Client: What is the starting design, and how does it sit on its target?

The target is a CC_3452 family protein from Sphingomonas, possibly a single domain of it: MTRFLFVAAASLFATPALASSYSATLGTTSTTPRIMGKDIAWSCDAGRCTGKTETSRPVVLCQDLARRAGTVARFLVDGRPLDSERLGQCNAVAKGARAPLASAN

The starting design is a 93-residue minibinder: MEELKRRKLEFLKATDGASAAQVEEALDAFEREARRELRRMLAESSEPDSEARERFIDGVREIVEPALNNMPPSPSQEHFLIGAFFRAQRLAQ

The predicted pose of the binder on its target:
Amino acid sequence: MTRFLFVAAASLFATPALASSYSATLGTTSTTPRIMGKDIAWSCDAGRCTGKTETSRPVVLCQDLARRAGTVARFLVDGRPLDSERLGQCNAVAKGARAPLASAN
Amino acid sequence: MEELKRRKLEFLKATDGASAAQVEEALDAFEREARRELRRMLAESSEPDSEARERFIDGVREIVEPALNNMPPSPSQEHFLIGAFFRAQRLAQ
């Protein structure tokens, strides 16, 4: 009887997903201290917001914050800033970014 | 949403100075109430389900955000409030 339990390749451990830290500098200092985003809870002080989450893409998190709090002057992902292109994509949806021309929709 | 808003005070009292396990028990209880409310809103609403789900999430946000911003919670109460919102968000997905 040399049959042994097959080695369970439990190598795919149920490790907890690692949260990333996000920080944002807003174009305003006038926000509530806590902003509940789609996938992140923001703590804000003097126009600087921080939060942690395991899910979502950085540009999506930035856009959600911008919709709620307006222009995002700087957005960091684990201390690394979004480049100008991605920051521009974020601010395209910022509160007040809509172009409400009276002539057309 | 009035029942969830009423129950918020009970949950905040129960979670003040609570252990992580006690917070999880409160979150489980909140989730049961929230699921019941979501089902009620979906059944009673004439609007599309996606709109009712958005209204549900916004309603829970309106319960949670003021408690976080206007009545500084203890750390375990904060854990409950943030957890409650994300539990409700998952329900509505």

Consultant: All structures and binding effects here are computed, so however plausible, they remain unmeasured. Binder helices 3 and 4 lie against the target's strands and loops from Thr32 to Ala41. The binder's Glu65, Leu68, Ile82 and Phe85 surround target Met36, while its Glu78 forms a salt bridge with target Arg34. Binder Arg61, Glu65 and Asn69 hydrogen-bond to the target's backbone.

Client: What do V64Y and F86R do together?

Consultant: Predicted binding is much weaker, with no reliable pose. Binder Val64 only grazes target Met36, but Phe86, on helix 4, rests against target Asp39, Ile40 and Ala41. Losing that ring may be costly, though the bulky tyrosine could also contribute.

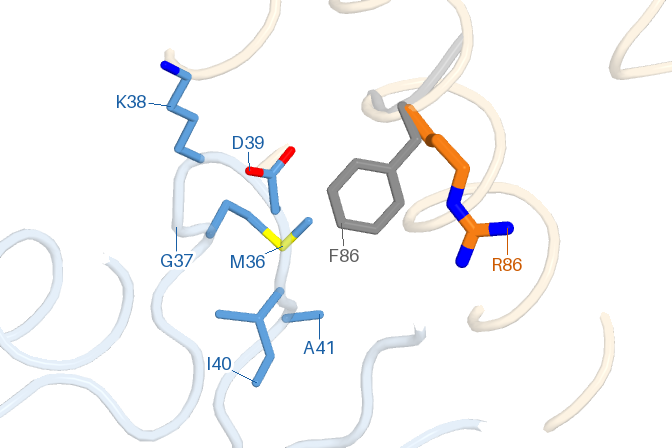
F86R is overlaid on the earlier pose near target Lys38 to Ala41, with the old side chain gray, the new one orange and target residues blue. Throughout, dashed lines are the polar contacts of just the one model drawn; the text counts only contacts that most of the models share.

Client: What about V64F with Q89A?

Consultant: This variant outperforms the start in silico and becomes the baseline. Binder Phe64 makes no lasting target contact. Ala89, on helix 4, gives up glutamine's hydrogen bond to target Asp39 but still touches Lys38. That lysine gains a salt bridge with binder Glu54 and packing from Ile57 and Phe86, although Phe86 leaves target Ala41. The smaller alanine may let the lysine settle in, but the edits are not separated.

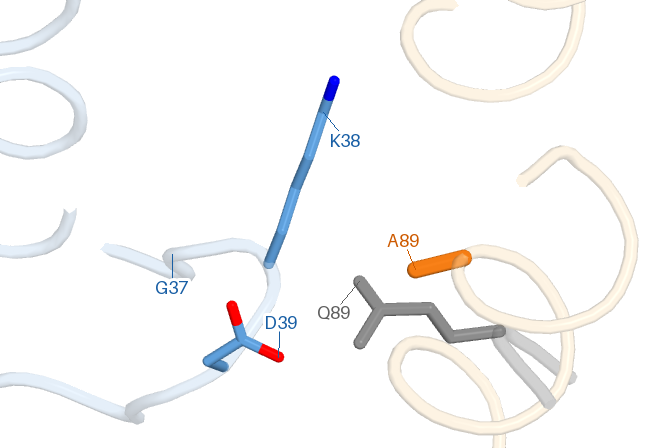
Q89A is shown beside target Gly37, Lys38 and Asp39.

Client: And E65D with E78G?

Consultant: The calculation strongly disfavors them and finds no convincing pose. Aspartate may be too short to reach the backbone of target Met36 as binder Glu65 does, and glycine cannot bridge to target Arg34. Either loss could be responsible.

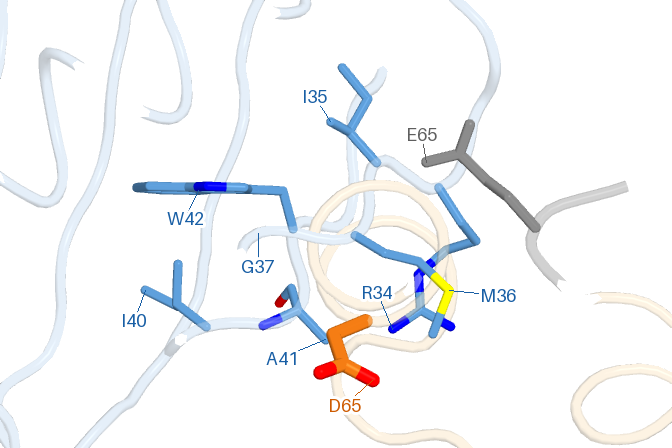
E65D is overlaid on the earlier pose near target Arg34 to Gly37.

Client: How does E78W fare alone?

Consultant: It is expected to reduce affinity sharply, and the pose becomes uncertain. Tryptophan puts a large neutral ring on helix 4 where glutamate pairs with target Arg34, suggesting that the salt bridge matters.

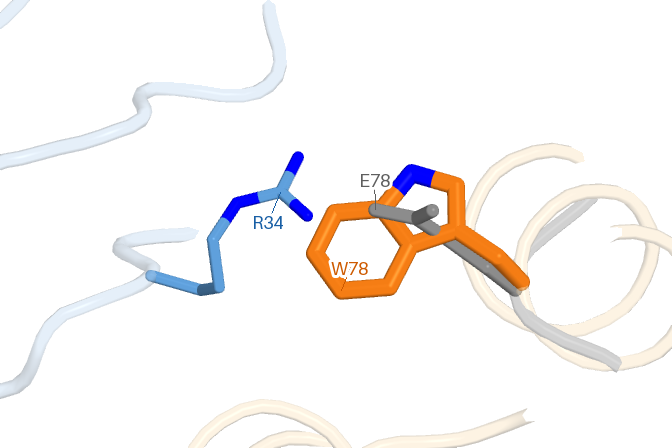
E78W is overlaid on the earlier pose beside target Arg34.

Client: Suppose E54F is combined with E78M?

Consultant: That variant underperforms badly in silico, without a dependable pose. It removes the binder's acidic partners for both target Lys38 and Arg34. Hydrophobic side chains cannot balance those charges, though the cost at position 54 alone is unknown.

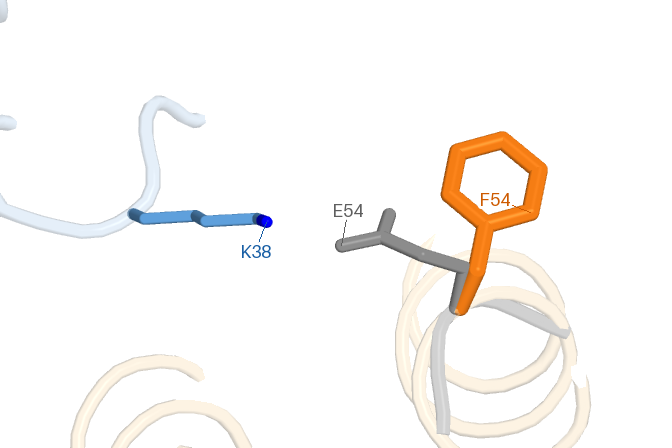
E54F is overlaid on the earlier pose beside target Lys38.

Client: What happens with E65F?

Consultant: Predicted binding is greatly reduced, and no clear pose emerges. Binder Glu65, on helix 3, both packs against target Met36 and hydrogen-bonds to its backbone. Phenylalanine could suit a methionine neighbor, but its ring cannot make that bond and may crowd the site.

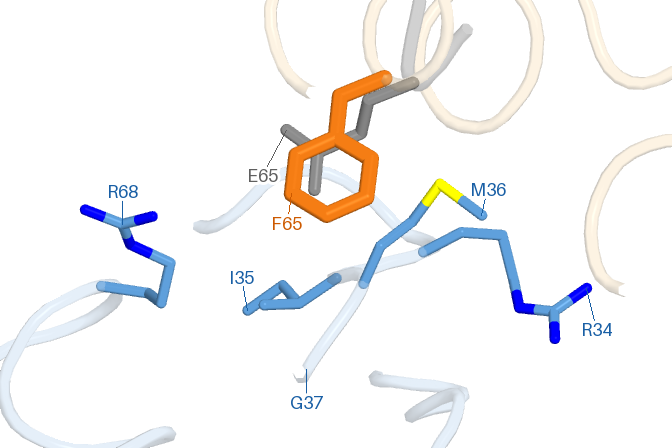
E65F is overlaid on the earlier pose near target Arg34 to Gly37 and Arg68.

Client: And I57L?

Consultant: Predicted binding is improved, so Leu57 joins the baseline. Both side chains lie against target Lys38 from helix 3, so the contacts do not explain the gain. Leucine may fit the lysine's hydrocarbon stem better, and it generally suits helices better than isoleucine.

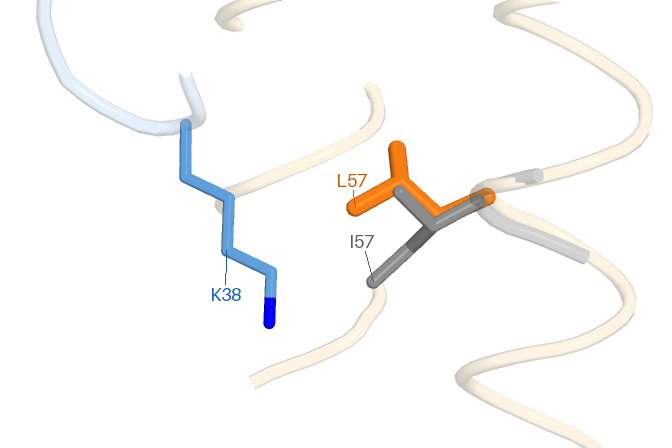
I57L is shown beside target Lys38.

Client: What comes of E65A with F86R?

Consultant: Predicted binding is far weaker, with no trustworthy pose. Alanine cannot keep the hydrogen bond to target Met36. Arginine replaces a ring now spanning target Lys38 to Ala41 and brings positive charge near that lysine. Either edit could do the damage.

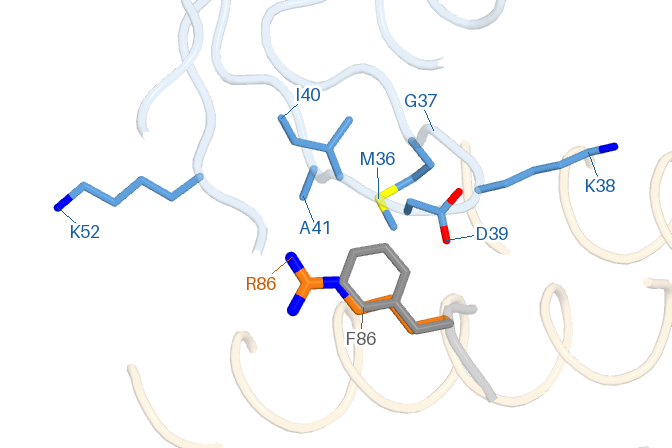
F86R is overlaid on the earlier pose near target Met36 to Ala41 and Lys52.

Client: How about R61L and L68Y?

Consultant: The pair is heavily disfavored by the calculation, which cannot place the binder securely. Binder Arg61 touches target Arg68, so leucine would remove a like-charge pairing. Any benefit seems outweighed, perhaps because tyrosine is too large where binder Leu68 nestles against target Arg34 and Met36, or because Arg61 itself is useful.

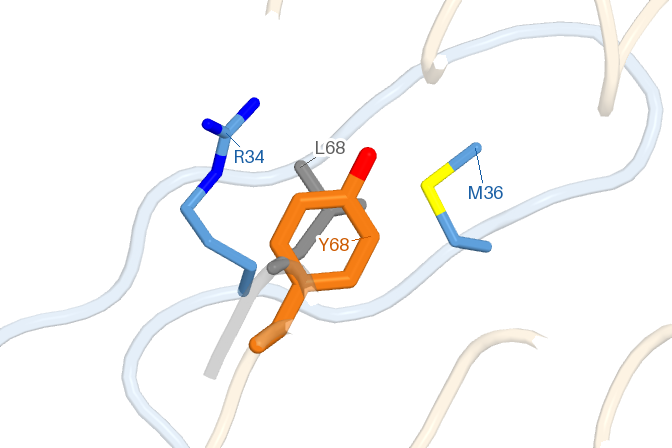
L68Y is overlaid on the earlier pose beside target Arg34 and Met36.

Client: And E78L with F85L?

Consultant: They are expected to reduce affinity greatly, leaving the pose unresolved. The salt bridge to target Arg34 is again removed, while a smaller leucine replaces the ring against target Met36. This variant cannot show whether F85L alone is tolerated.

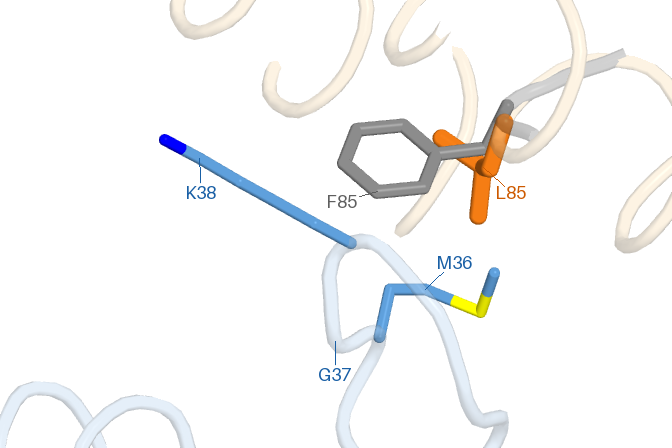
F85L is overlaid on the earlier pose near target Met36, Gly37 and Lys38.

Client: What does L68E do?

Consultant: It underperforms by a wide margin in silico, with no settled pose. Glutamate might seem a partner for target Arg34, but binder Leu68 also covers target Met36. This helix 3 position probably needs a well-fitting nonpolar group, since burying a charge is costly.

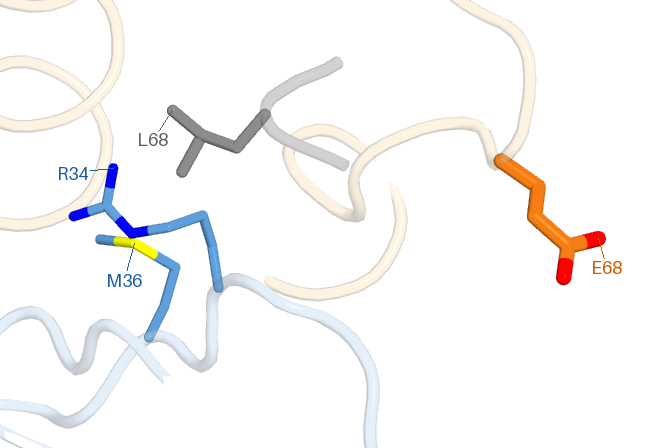
L68E is overlaid on the earlier pose beside target Arg34 and Met36.

Client: And P66D?

Consultant: Predicted binding is essentially unchanged, and the baseline keeps Pro66. Neither proline nor aspartate holds a steady target contact from this spot on helix 3, which may explain the tolerance.

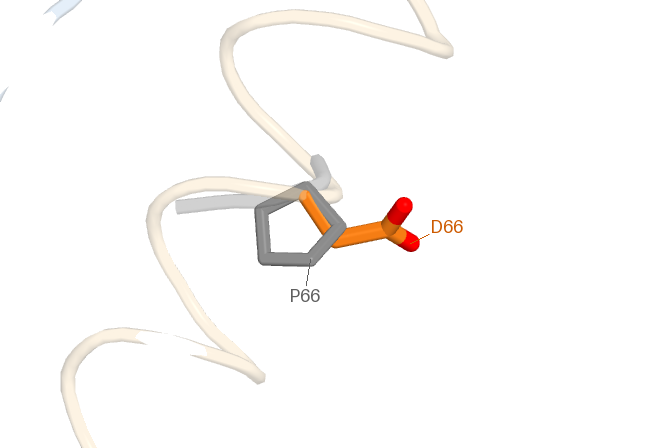
P66D is shown with no target residue close enough to draw.

Client: What about L57M with N69L?

Consultant: Predicted binding is severely reduced, and the pose is unreliable. Binder Asn69, on helix 3, lies against target Thr32, Pro33 and Arg34 and hydrogen-bonds to the Arg34 backbone, which leucine's side chain cannot do. Methionine at 57 may also fit target Lys38 less well.

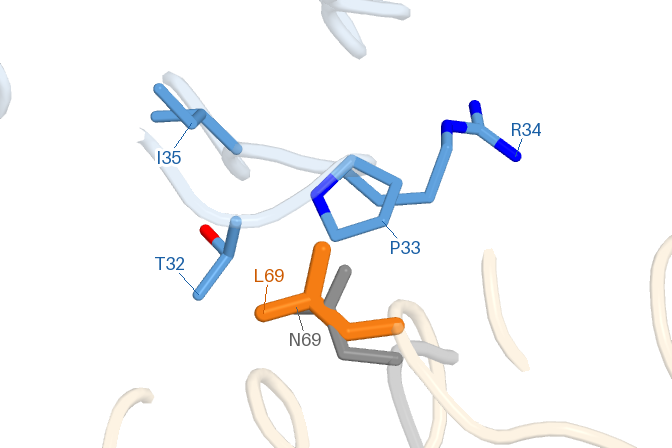
N69L is overlaid on the earlier pose near target Thr32 to Ile35.

Client: How do E78R and A89G fare?

Consultant: The calculation strongly disfavors this variant, giving no credible pose. Arginine at 78 would repel target Arg34 where glutamate attracts it. Glycine also removes the methyl group touching target Lys38 and may loosen helix 4.

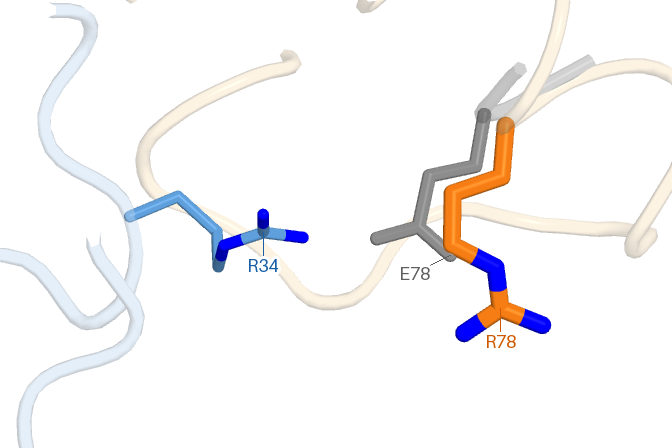
E78R is overlaid on the earlier pose beside target Arg34.

Client: And F86A by itself?

Consultant: Predicted binding is much weaker, with no well-defined pose. A methyl group cannot cover target Lys38 to Ala41 as phenylalanine does. With no accompanying edit, this is the clearest sign that the ring helps anchor the binder.

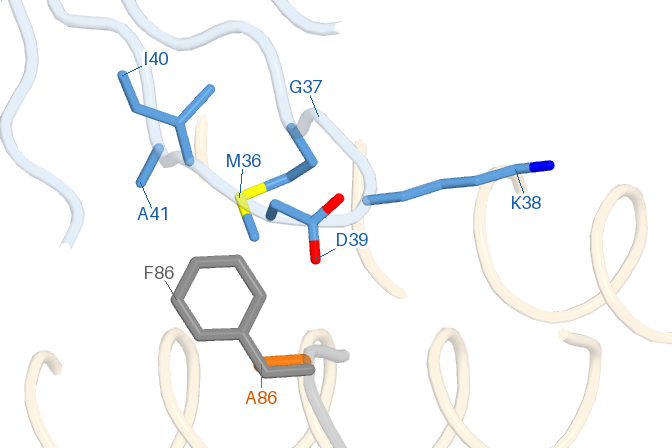
F86A is overlaid on the earlier pose near target Met36 to Ala41.

Client: What of N69Q with F85W?

Consultant: They underperform heavily in silico, and the binder's placement is uncertain. Both keep similar chemistry but add size. Glutamine may overshoot the backbone of target Arg34, or tryptophan may crowd target Met36.

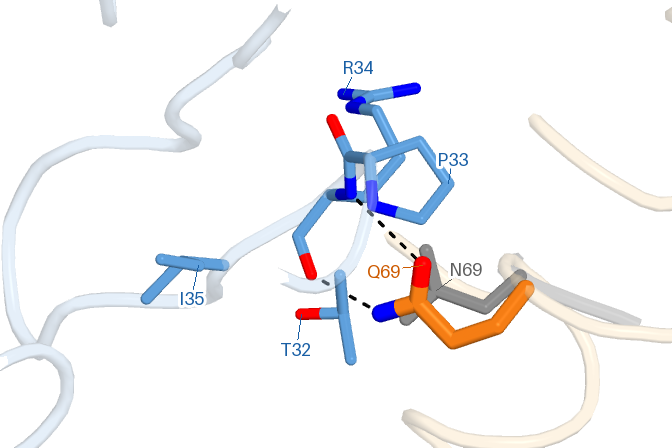
N69Q is shown near target Thr32 to Ile35.

Client: And K8L with F64V?

Consultant: The pair is expected to enhance affinity and becomes the baseline. Binder position 8, on helix 1, has no steady target contact before or after, and the restored Val64 merely brushes target Met36. The contacts leave the gain unexplained; an effect on the binder's own fold is possible.

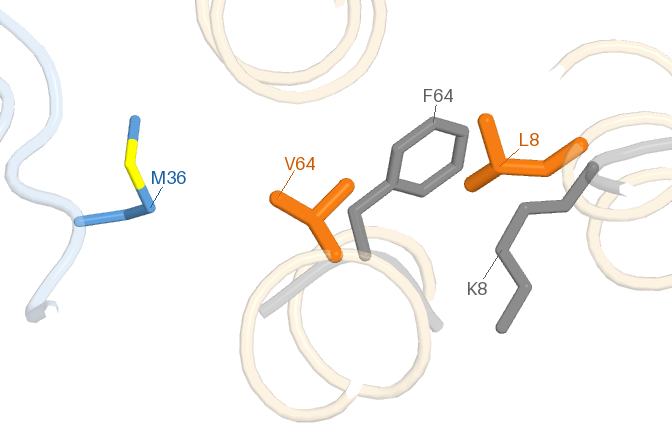
F64V and K8L are shown with target Met36.

Client: Which design comes out best overall?

Consultant: That latest variant, which carries K8L, I57L and Q89A relative to the start. Its predicted binding is far stronger, and its interface is modelled with confidence.

Its sequence is: MEELKRRLLEFLKATDGASAAQVEEALDAFEREARRELRRMLAESSEPDSEARERFLDGVREIVEPALNNMPPSPSQEHFLIGAFFRAARLAQ

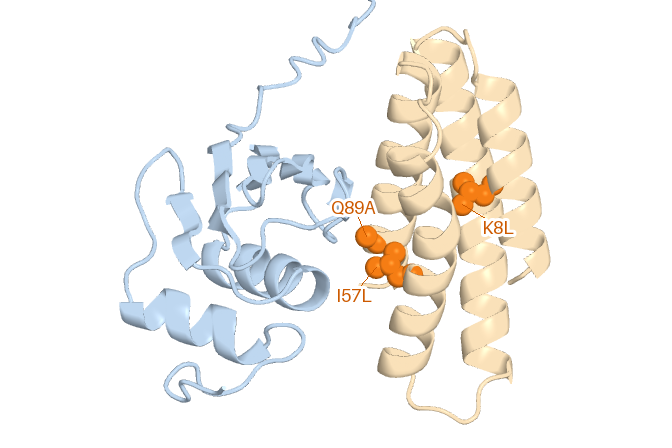
The final complex shows the target in pale blue, the binder in pale orange and side chains that differ from the start as orange spheres.

Client: So what does this target want from a binder?

Consultant: The predictions favor nonpolar packing around target Met36, from binder Leu68, Ile82, Phe85 and Phe86, with the Phe86 ring also covering target Lys38 to Ala41. They favor an acid, Glu78, facing target Arg34, and polar groups of the right reach, Glu65 and Asn69, bonding to the target's backbone. Around target Lys38, the favored arrangement is binder Glu54 for the charge, Leu57 for packing and a small Ala89.

The clearest things to avoid are bulky aromatics at binder positions 65 and 78, an acid at 68 and shrinking Phe86. The preferences at 54, 69, 85 and 89 are less certain because they come only from paired edits, and the role of Ile82 rests on its modelled contacts alone.